# Reviewing a minibinder for the esterase YqiA

The most distinctive residue at this site on YqiA is the serine of its Gly-X-Ser-X-Gly motif, the usual nucleophile in such esterases.

Target sequence: MTASLIYIHGFLSSPLSTKAQQLGEFVAARYPSIDYIVPGLSNNPGEACQQVDRLVQDCLRQRAGPLGLVGSSLGGFLATVMAERYDLSAVLINPAVEPHNFAEHFIGAHRNPYTAVDFSLTMGDIDALRNMGVVPHASRYWVLVQEADEVLDYRLALDFYRGSKMTVEAGGDHSFQGFDRHLEAVVNFLQLV

Starting binder, a minibinder of 63 residues: MKKLKATLEEQIEFLESLDPDDEEFKQQARDVVLFEFMAGEFESEDDEAAKKYQEVVRKIKSR

Predicted starting complex, target first:
Amino acid sequence: MTASLIYIHGFLSSPLSTKAQQLGEFVAARYPSIDYIVPGLSNNPGEACQQVDRLVQDCLRQRAGPLGLVGSSLGGFLATVMAERYDLSAVLINPAVEPHNFAEHFIGAHRNPYTAVDFSLTMGDIDALRNMGVVPHASRYWVLVQEADEVLDYRLALDFYRGSKMTVEAGGDHSFQGFDRHLEAVVNFLQLV
Amino acid sequence: MKKLKATLEEQIEFLESLDPDDEEFKQQARDVVLFEFMAGEFESEDDEAAKKYQEVVRKIKSR
Repeated sequence: MTASLIYIHGFLSSPLSTKAQQLGEFVAARYPSIDYIVPGLSNNPGEACQQVDRLVQDCLRQRAGPLGLVGSSLGGFLATVMAERYDLSAVLINPAVEPHNFAEHFIGAHRNPYTAVDFSLTMGDIDALRNMGVVPHASRYWVLVQEADEVLDYRLALDFYRGSKMTVEAGGDHSFQGFDRHLEAVVNFLQLV
Repeated sequence: MKKLKATLEEQIEFLESLDPDDEEFKQQARDVVLFEFMAGEFESEDDEAAKKYQEVVRKIKSR
């Protein structure tokens, strides 16, 4: 049985995310038997959710070994949805909580300033995010936040995931500086070895 | 390298304060705020994409 690890990157990010690459390099070097998967996700949140859901279902259908999730920002929200839906554990990095409250301010056309990819957000996307919301079972999660996250108020995550394993670091930012300090512990928490 | 320093609410208030007739700049600022909310961070300040992003951030902060 092969253990699987899915990294769910944030909205508008990519599989080239620094954190995704750090985890992938660590797993390839230290635990090469783990099937490490970083899906390229749509800029559209509803489509991204469907992509992750299909991937999780495929992993579970293949009767693989244990499956663990890691998610950053909106990817943390999606990881929570999948963890509750499929009874999985997840490590959440600066996770977005109730992201429809943020996203509704950005309905309309956008261009990723990093990749130059055009996309749009619609009211239907906001409704999809709202409807996906779940009440987390605390035992599933390890929540990592940095207090100086300039995008998300880390205290919202502390409240939402109350009772979960917590790592709360002074300073930092939304990207979660120094994630590479936690790579072994991530694999251990998810019980992939 | 520094991002826009603001809570989500402060960044939305900033966007709402922008001159509605400066559509290109307002759109760039909206894209940057959305990108910061949703995307990861750059690994190095020497990355060409990081330089483009920083250039837009500097324009926003200079207004």

Every structure here is model-generated, and every binding effect is predicted from those models, not measured. All replacements are in the binder. The starting design, which the model cannot place reliably on the target, is the first running best.

## Tyrosine in place of Ala39, alanine in place of Glu43

For binding to the target, this pair is predicted to be inconsequential. Tyr39, in helix 2, rests against the target's Leu12 and Ser14 and hydrogen-bonds to its Leu16 backbone, while the loop residue Ala43 only grazes Leu16. These contacts bring no clear gain, and the starting design stays.

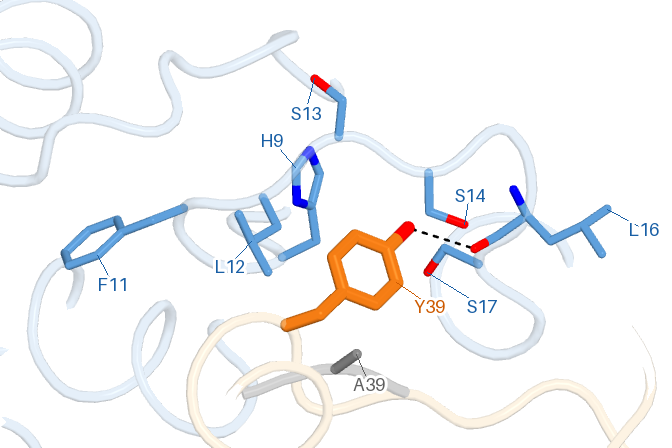
Tyrosine in place of Ala39 near target Leu12, Ser14 and Leu16, with old side chain gray, new orange and target residues blue. The close-ups each come from a single predicted structure, whose polar contacts are dashed; a bond that most other predictions lack is treated as absent in the text.

## Tyrosine in place of Glu36 and Ala39, aspartate in place of Glu41, alanine in place of Glu43

Our model suggests that these replacements enhance recognition of the target. Tyr36 lies against the target's Val151 and His174 and hydrogen-bonds to Glu150 and Ser175. Asp41 forms a salt bridge with target Lys19, Tyr39 meets target His9, and the Ala43 backbone bonds to target Thr18 and Tyr114.

Only Tyr36 and Asp41 distinguish this variant from the previous one, so one or both probably settle the pose. All four replacements carry forward.

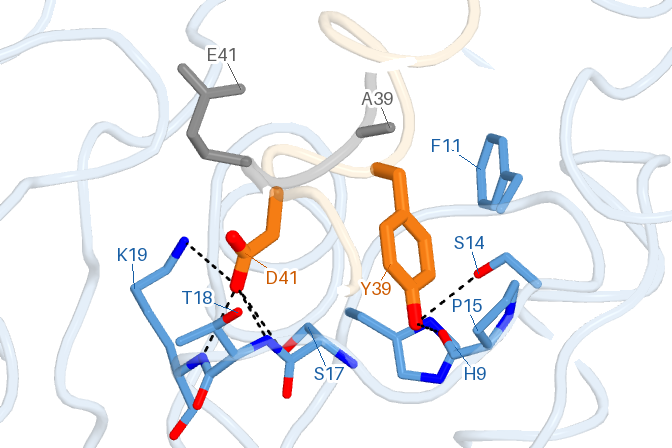
Aspartate in place of Glu41 and tyrosine in place of Ala39, with target His9, Ser17, Thr18 and Lys19.

## Alanine in place of Asp31

The predicted interaction between the target and the Ala31 variant suffers. Asp31, in helix 2, hydrogen-bonds to the target's His110 and the backbone of Arg111. A methyl group can do neither, which may explain why the pose becomes uncertain. Asp31 stays.

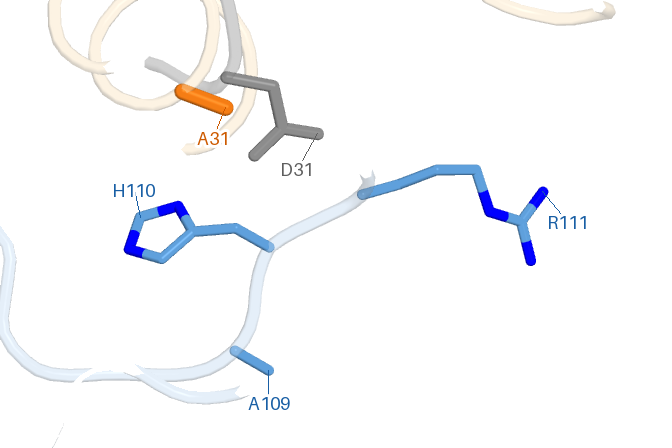
Alanine in place of Asp31, with target His110 and Arg111.

## Isoleucine in place of Val33, alanine in place of Val57

Predicted binding after these replacements is far better than that of the running best. Ile33, like valine, leans on the target's Phe106, and its extra carbon may improve the fit. Ala57, in helix 3, gives up a marginal contact with target Glu150. Elsewhere, the binder's Leu8 and Arg30 gain hydrogen bonds to the target backbone at Glu150 and Ile107. Neither replacement can be credited alone, and both carry forward.

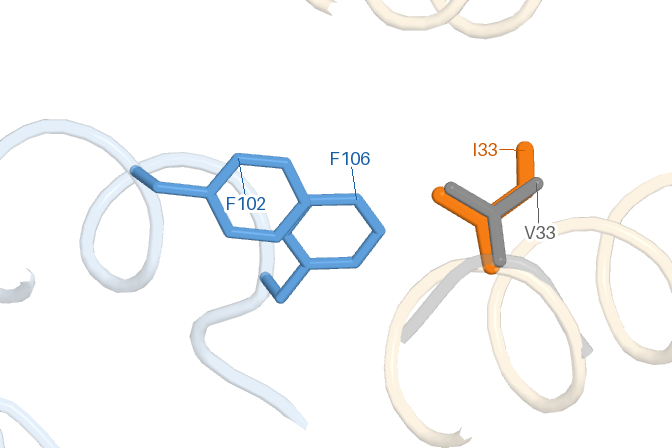
Isoleucine in place of Val33, with target Phe102 and Phe106.

## Tryptophan in place of Ile33, isoleucine in place of Phe42

After these replacements, the binder likely binds far more loosely, and its placement is unreliable. Tryptophan may be too bulky where Ile33 meets the target's Phe106. The loop residue Phe42 only brushes the target, but its loss could also matter. Neither replacement is kept.

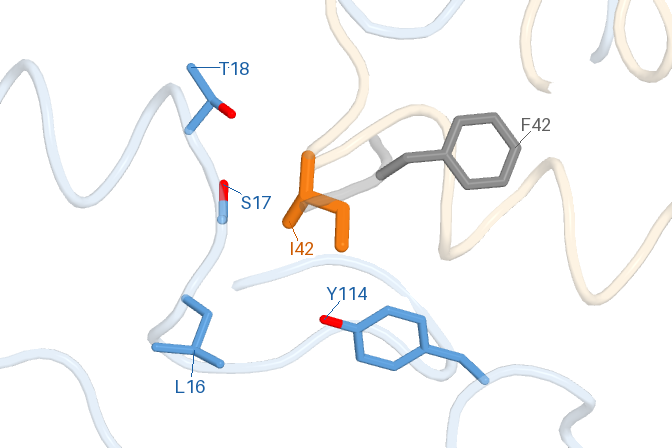
Isoleucine in place of Phe42, with target Ser17, Thr18 and Tyr114.

## Tyrosine in place of Thr7, leucine in place of Asp31 and Tyr36, glutamine in place of Val32

This variant may well bind the target much less tightly than the running best, and it is discarded. No dependable pose emerges. Thr7 and Val32 have little target contact to lose, but leucine cannot supply the side-chain hydrogen bonds of Asp31 or Tyr36, making those changes the likelier causes.

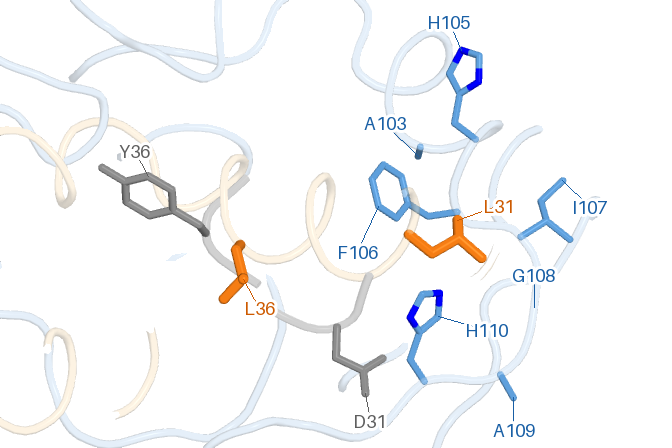
Leucine in place of Asp31 and Tyr36, overlaid on the earlier pose, with target Phe106 and His110.

## Alanine in place of Phe35

For binding to the target, alanine here is predicted to be very harmful. Phe35, in helix 2, spans the target's Leu12, Ser14, Pro113 and Tyr114, whereas alanine reaches only the last two. The pose shifts, and the binder's Leu8, Arg30 and Met38 lose hydrogen bonds to the target backbone. The ring apparently braces the wider interface, and it stays.

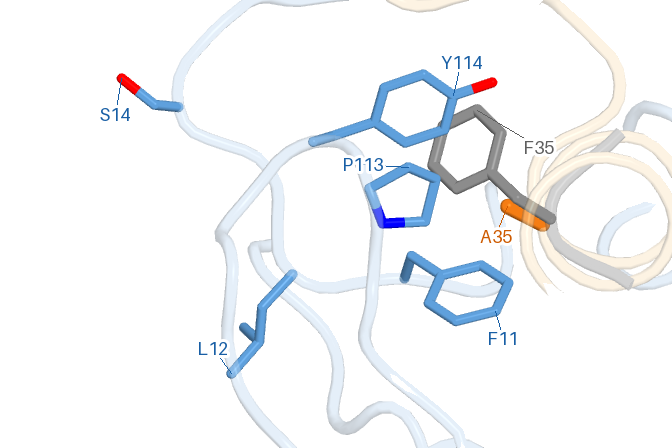
Alanine in place of Phe35, with target Leu12, Ser14, Pro113 and Tyr114.

## Arginine in place of Tyr36, serine in place of Gly40

Our model suggests that this pair greatly hinders recognition of the target, leaving the pose unresolved. Arginine puts a flexible, charged chain where a ring sits against the target's Val151 and His174. Serine may strain the loop where the Gly40 backbone bonds to target Lys19. Both are dropped.

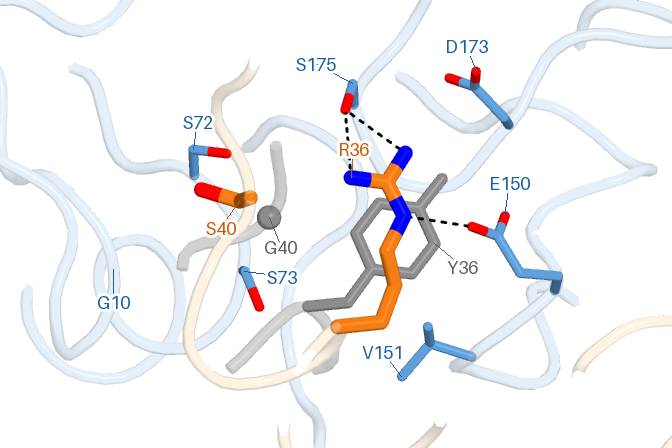
Arginine in place of Tyr36 and serine in place of Gly40, with target Glu150, Val151 and Ser175.

## Arginine in place of Thr7, isoleucine in place of Phe35, threonine in place of Tyr36, valine in place of Ala43

The predicted interaction between the target and this variant suffers badly, with no trustworthy pose. Two adjacent interface rings become shorter, β-branched residues, which are less suited to a helix. Valine may also crowd the target's Pro15 and Tyr114. The causes cannot be separated, and the running best stands.

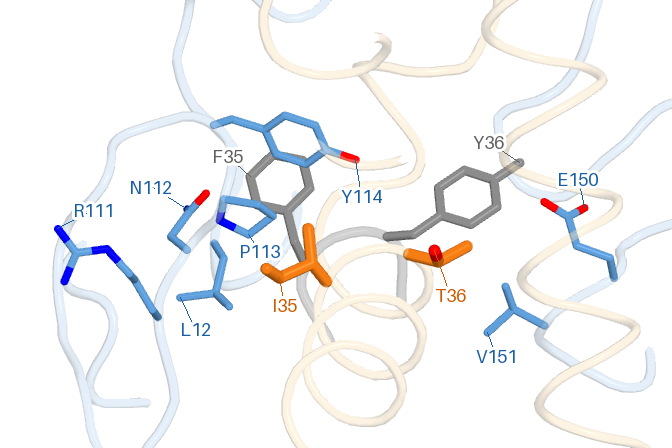
Threonine in place of Tyr36 and isoleucine in place of Phe35, with target Leu12, Tyr114 and Val151.

## Leucine in place of Ile12, alanine in place of Leu15, serine in place of Gln27, valine in place of Ile33

Predicted binding after these replacements is far worse than that of the running best, and the model cannot seat the binder. Ile12 touches the target's His105, Ile33 and, lightly, Leu15 meet its Phe106, and Gln27 bonds to its Ala109 backbone. Shortening three of these side chains plausibly loosens this edge of the interface. None of the replacements is retained.

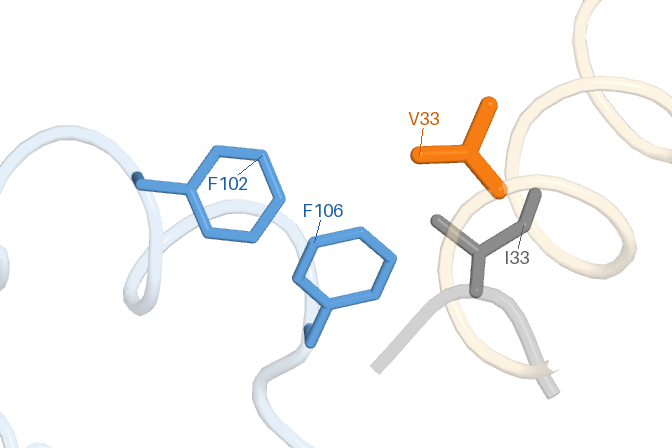
Valine in place of Ile33, with target Phe102 and Phe106.

## Valine in place of Leu8, lysine in place of Arg30

After this pair, the binder likely binds much more loosely. Leu8, in helix 1, nestles against the target's Phe102 and Val151, but valine makes no lasting contact. Arg30 bonds to the target backbone at Phe106 and Ile107, whereas lysine merely skims Phe106. Reach and hydrogen-bonding geometry seem to matter beyond greasiness and charge. Both original residues stay.

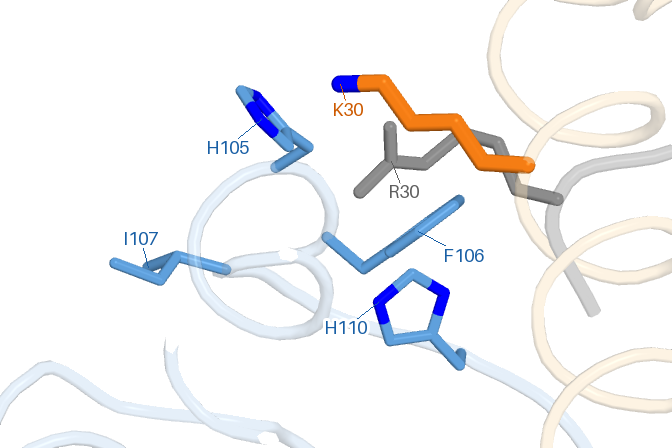
Lysine in place of Arg30, with target Phe106, Ile107 and His110.

## Phenylalanine in place of Leu8

Taken alone, the Phe8 variant may well bind the target far less tightly than the running best. Its pose is uncertain. A rigid ring may not fit beside the target's Phe102 and Val151 while preserving the backbone bond to Glu150. With the valine variant, this suggests a leucine-sized space, and Leu8 stays.

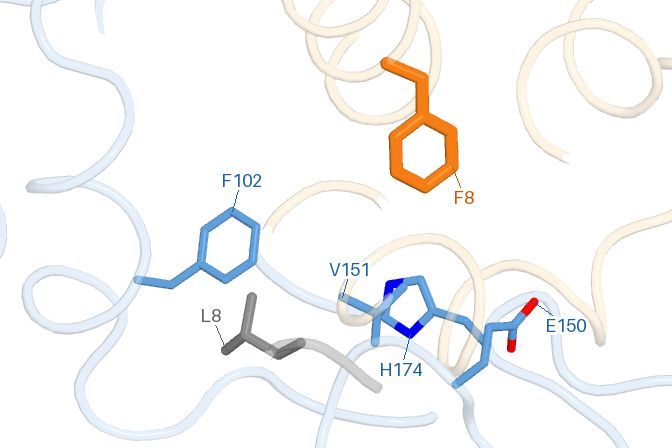
Phenylalanine in place of Leu8, overlaid on the earlier pose, with target Phe102, Glu150 and Val151.

## Tyrosine in place of Ile12

For binding to the target, tyrosine here is predicted to be beneficial. From helix 1, isoleucine touches only the target's His105, while tyrosine covers both His105 and Phe106. The broad ring probably suits this aromatic surface. The binder's Lys5 also gains a hydrogen bond to the target's Ala148 backbone. Tyr12 carries forward.

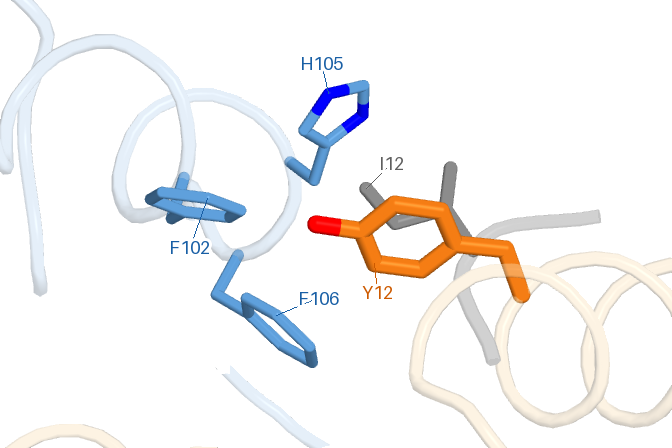
Tyrosine in place of Ile12, with target His105 and Phe106.

## Phenylalanine in place of Leu34, glutamate in place of Asp47

Our model suggests that these replacements strongly hinder recognition of the target. Phe34 keeps leucine's contacts with the target's Phe106, His110 and Phe119 and adds Leu121. However, the longer Glu47 loses aspartate's hydrogen bond to target Tyr114, and the binder's Lys5 loses its contacts. Either replacement could be responsible, and neither is kept.

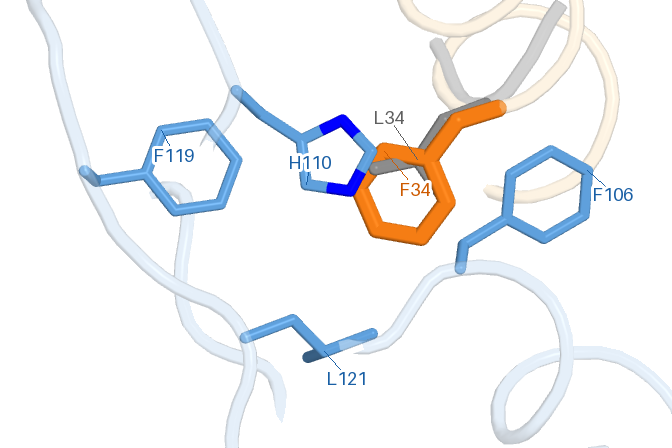
Phenylalanine in place of Leu34, with target Phe106, His110, Phe119 and Leu121.

## Aspartate in place of Lys5, glutamate in place of Asp31, arginine in place of Glu45, serine in place of Tyr53

The predicted interaction between the target and this variant suffers severely, and no reliable pose remains. Asp5 puts negative charge where lysine lies beside the target's Glu150, and Ser53 is probably too short to keep tyrosine's hydrogen bond to that residue. Glu31 may overshoot target His110, while Glu45 has little contact to lose. The set is rejected.

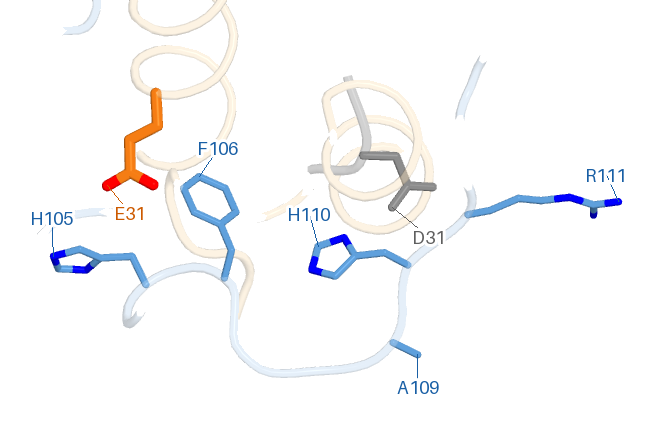
Glutamate in place of Asp31, overlaid on the earlier pose, with target His110 and Arg111.

## The final design

The best design overall is the Tyr12 variant, which also carries Ile33, Tyr36, Tyr39, Asp41, Ala43 and Ala57. It has a confidently modelled interface and is predicted to bind far better than the start.

Final sequence: MKKLKATLEEQYEFLESLDPDDEEFKQQARDVILFYFMYGDFASEDDEAAKKYQEVARKIKSR

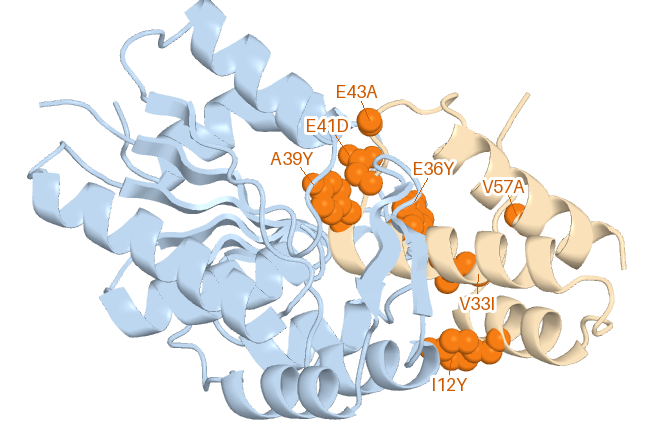
The final complex, target pale blue and binder pale orange, with side chains that differ from the start as orange spheres.

## What the predictions favor

The predictions favor a hydrophobic stretch of binder helix 2 at the center. Phe35 spans the target's Leu12 and Tyr114, Tyr36 meets its His174 and Ser175, and Tyr39 bonds to its His9. The binder's Phe37 and Met38, never varied, make backbone bonds to the motif serine, Ser73, and its neighbor Leu74.

Around the target's Phe102, His105 and Phe106, the models prefer leucine at binder position 8, an aromatic ring at 12, and medium aliphatic chains at 33 and 34. At the rim, they favor Asp31 toward target His110, Asp41 toward Lys19, Asp47 toward Tyr114, and Arg30 toward the Ile107 backbone.

The clearest things to avoid, each tested alone, are alanine at binder position 31 or 35 and phenylalanine at 8. Replacing Tyr36, putting tryptophan at 33, or making charge-preserving swaps at 30, 31 or 47 also looks risky, though each was tried only alongside other replacements.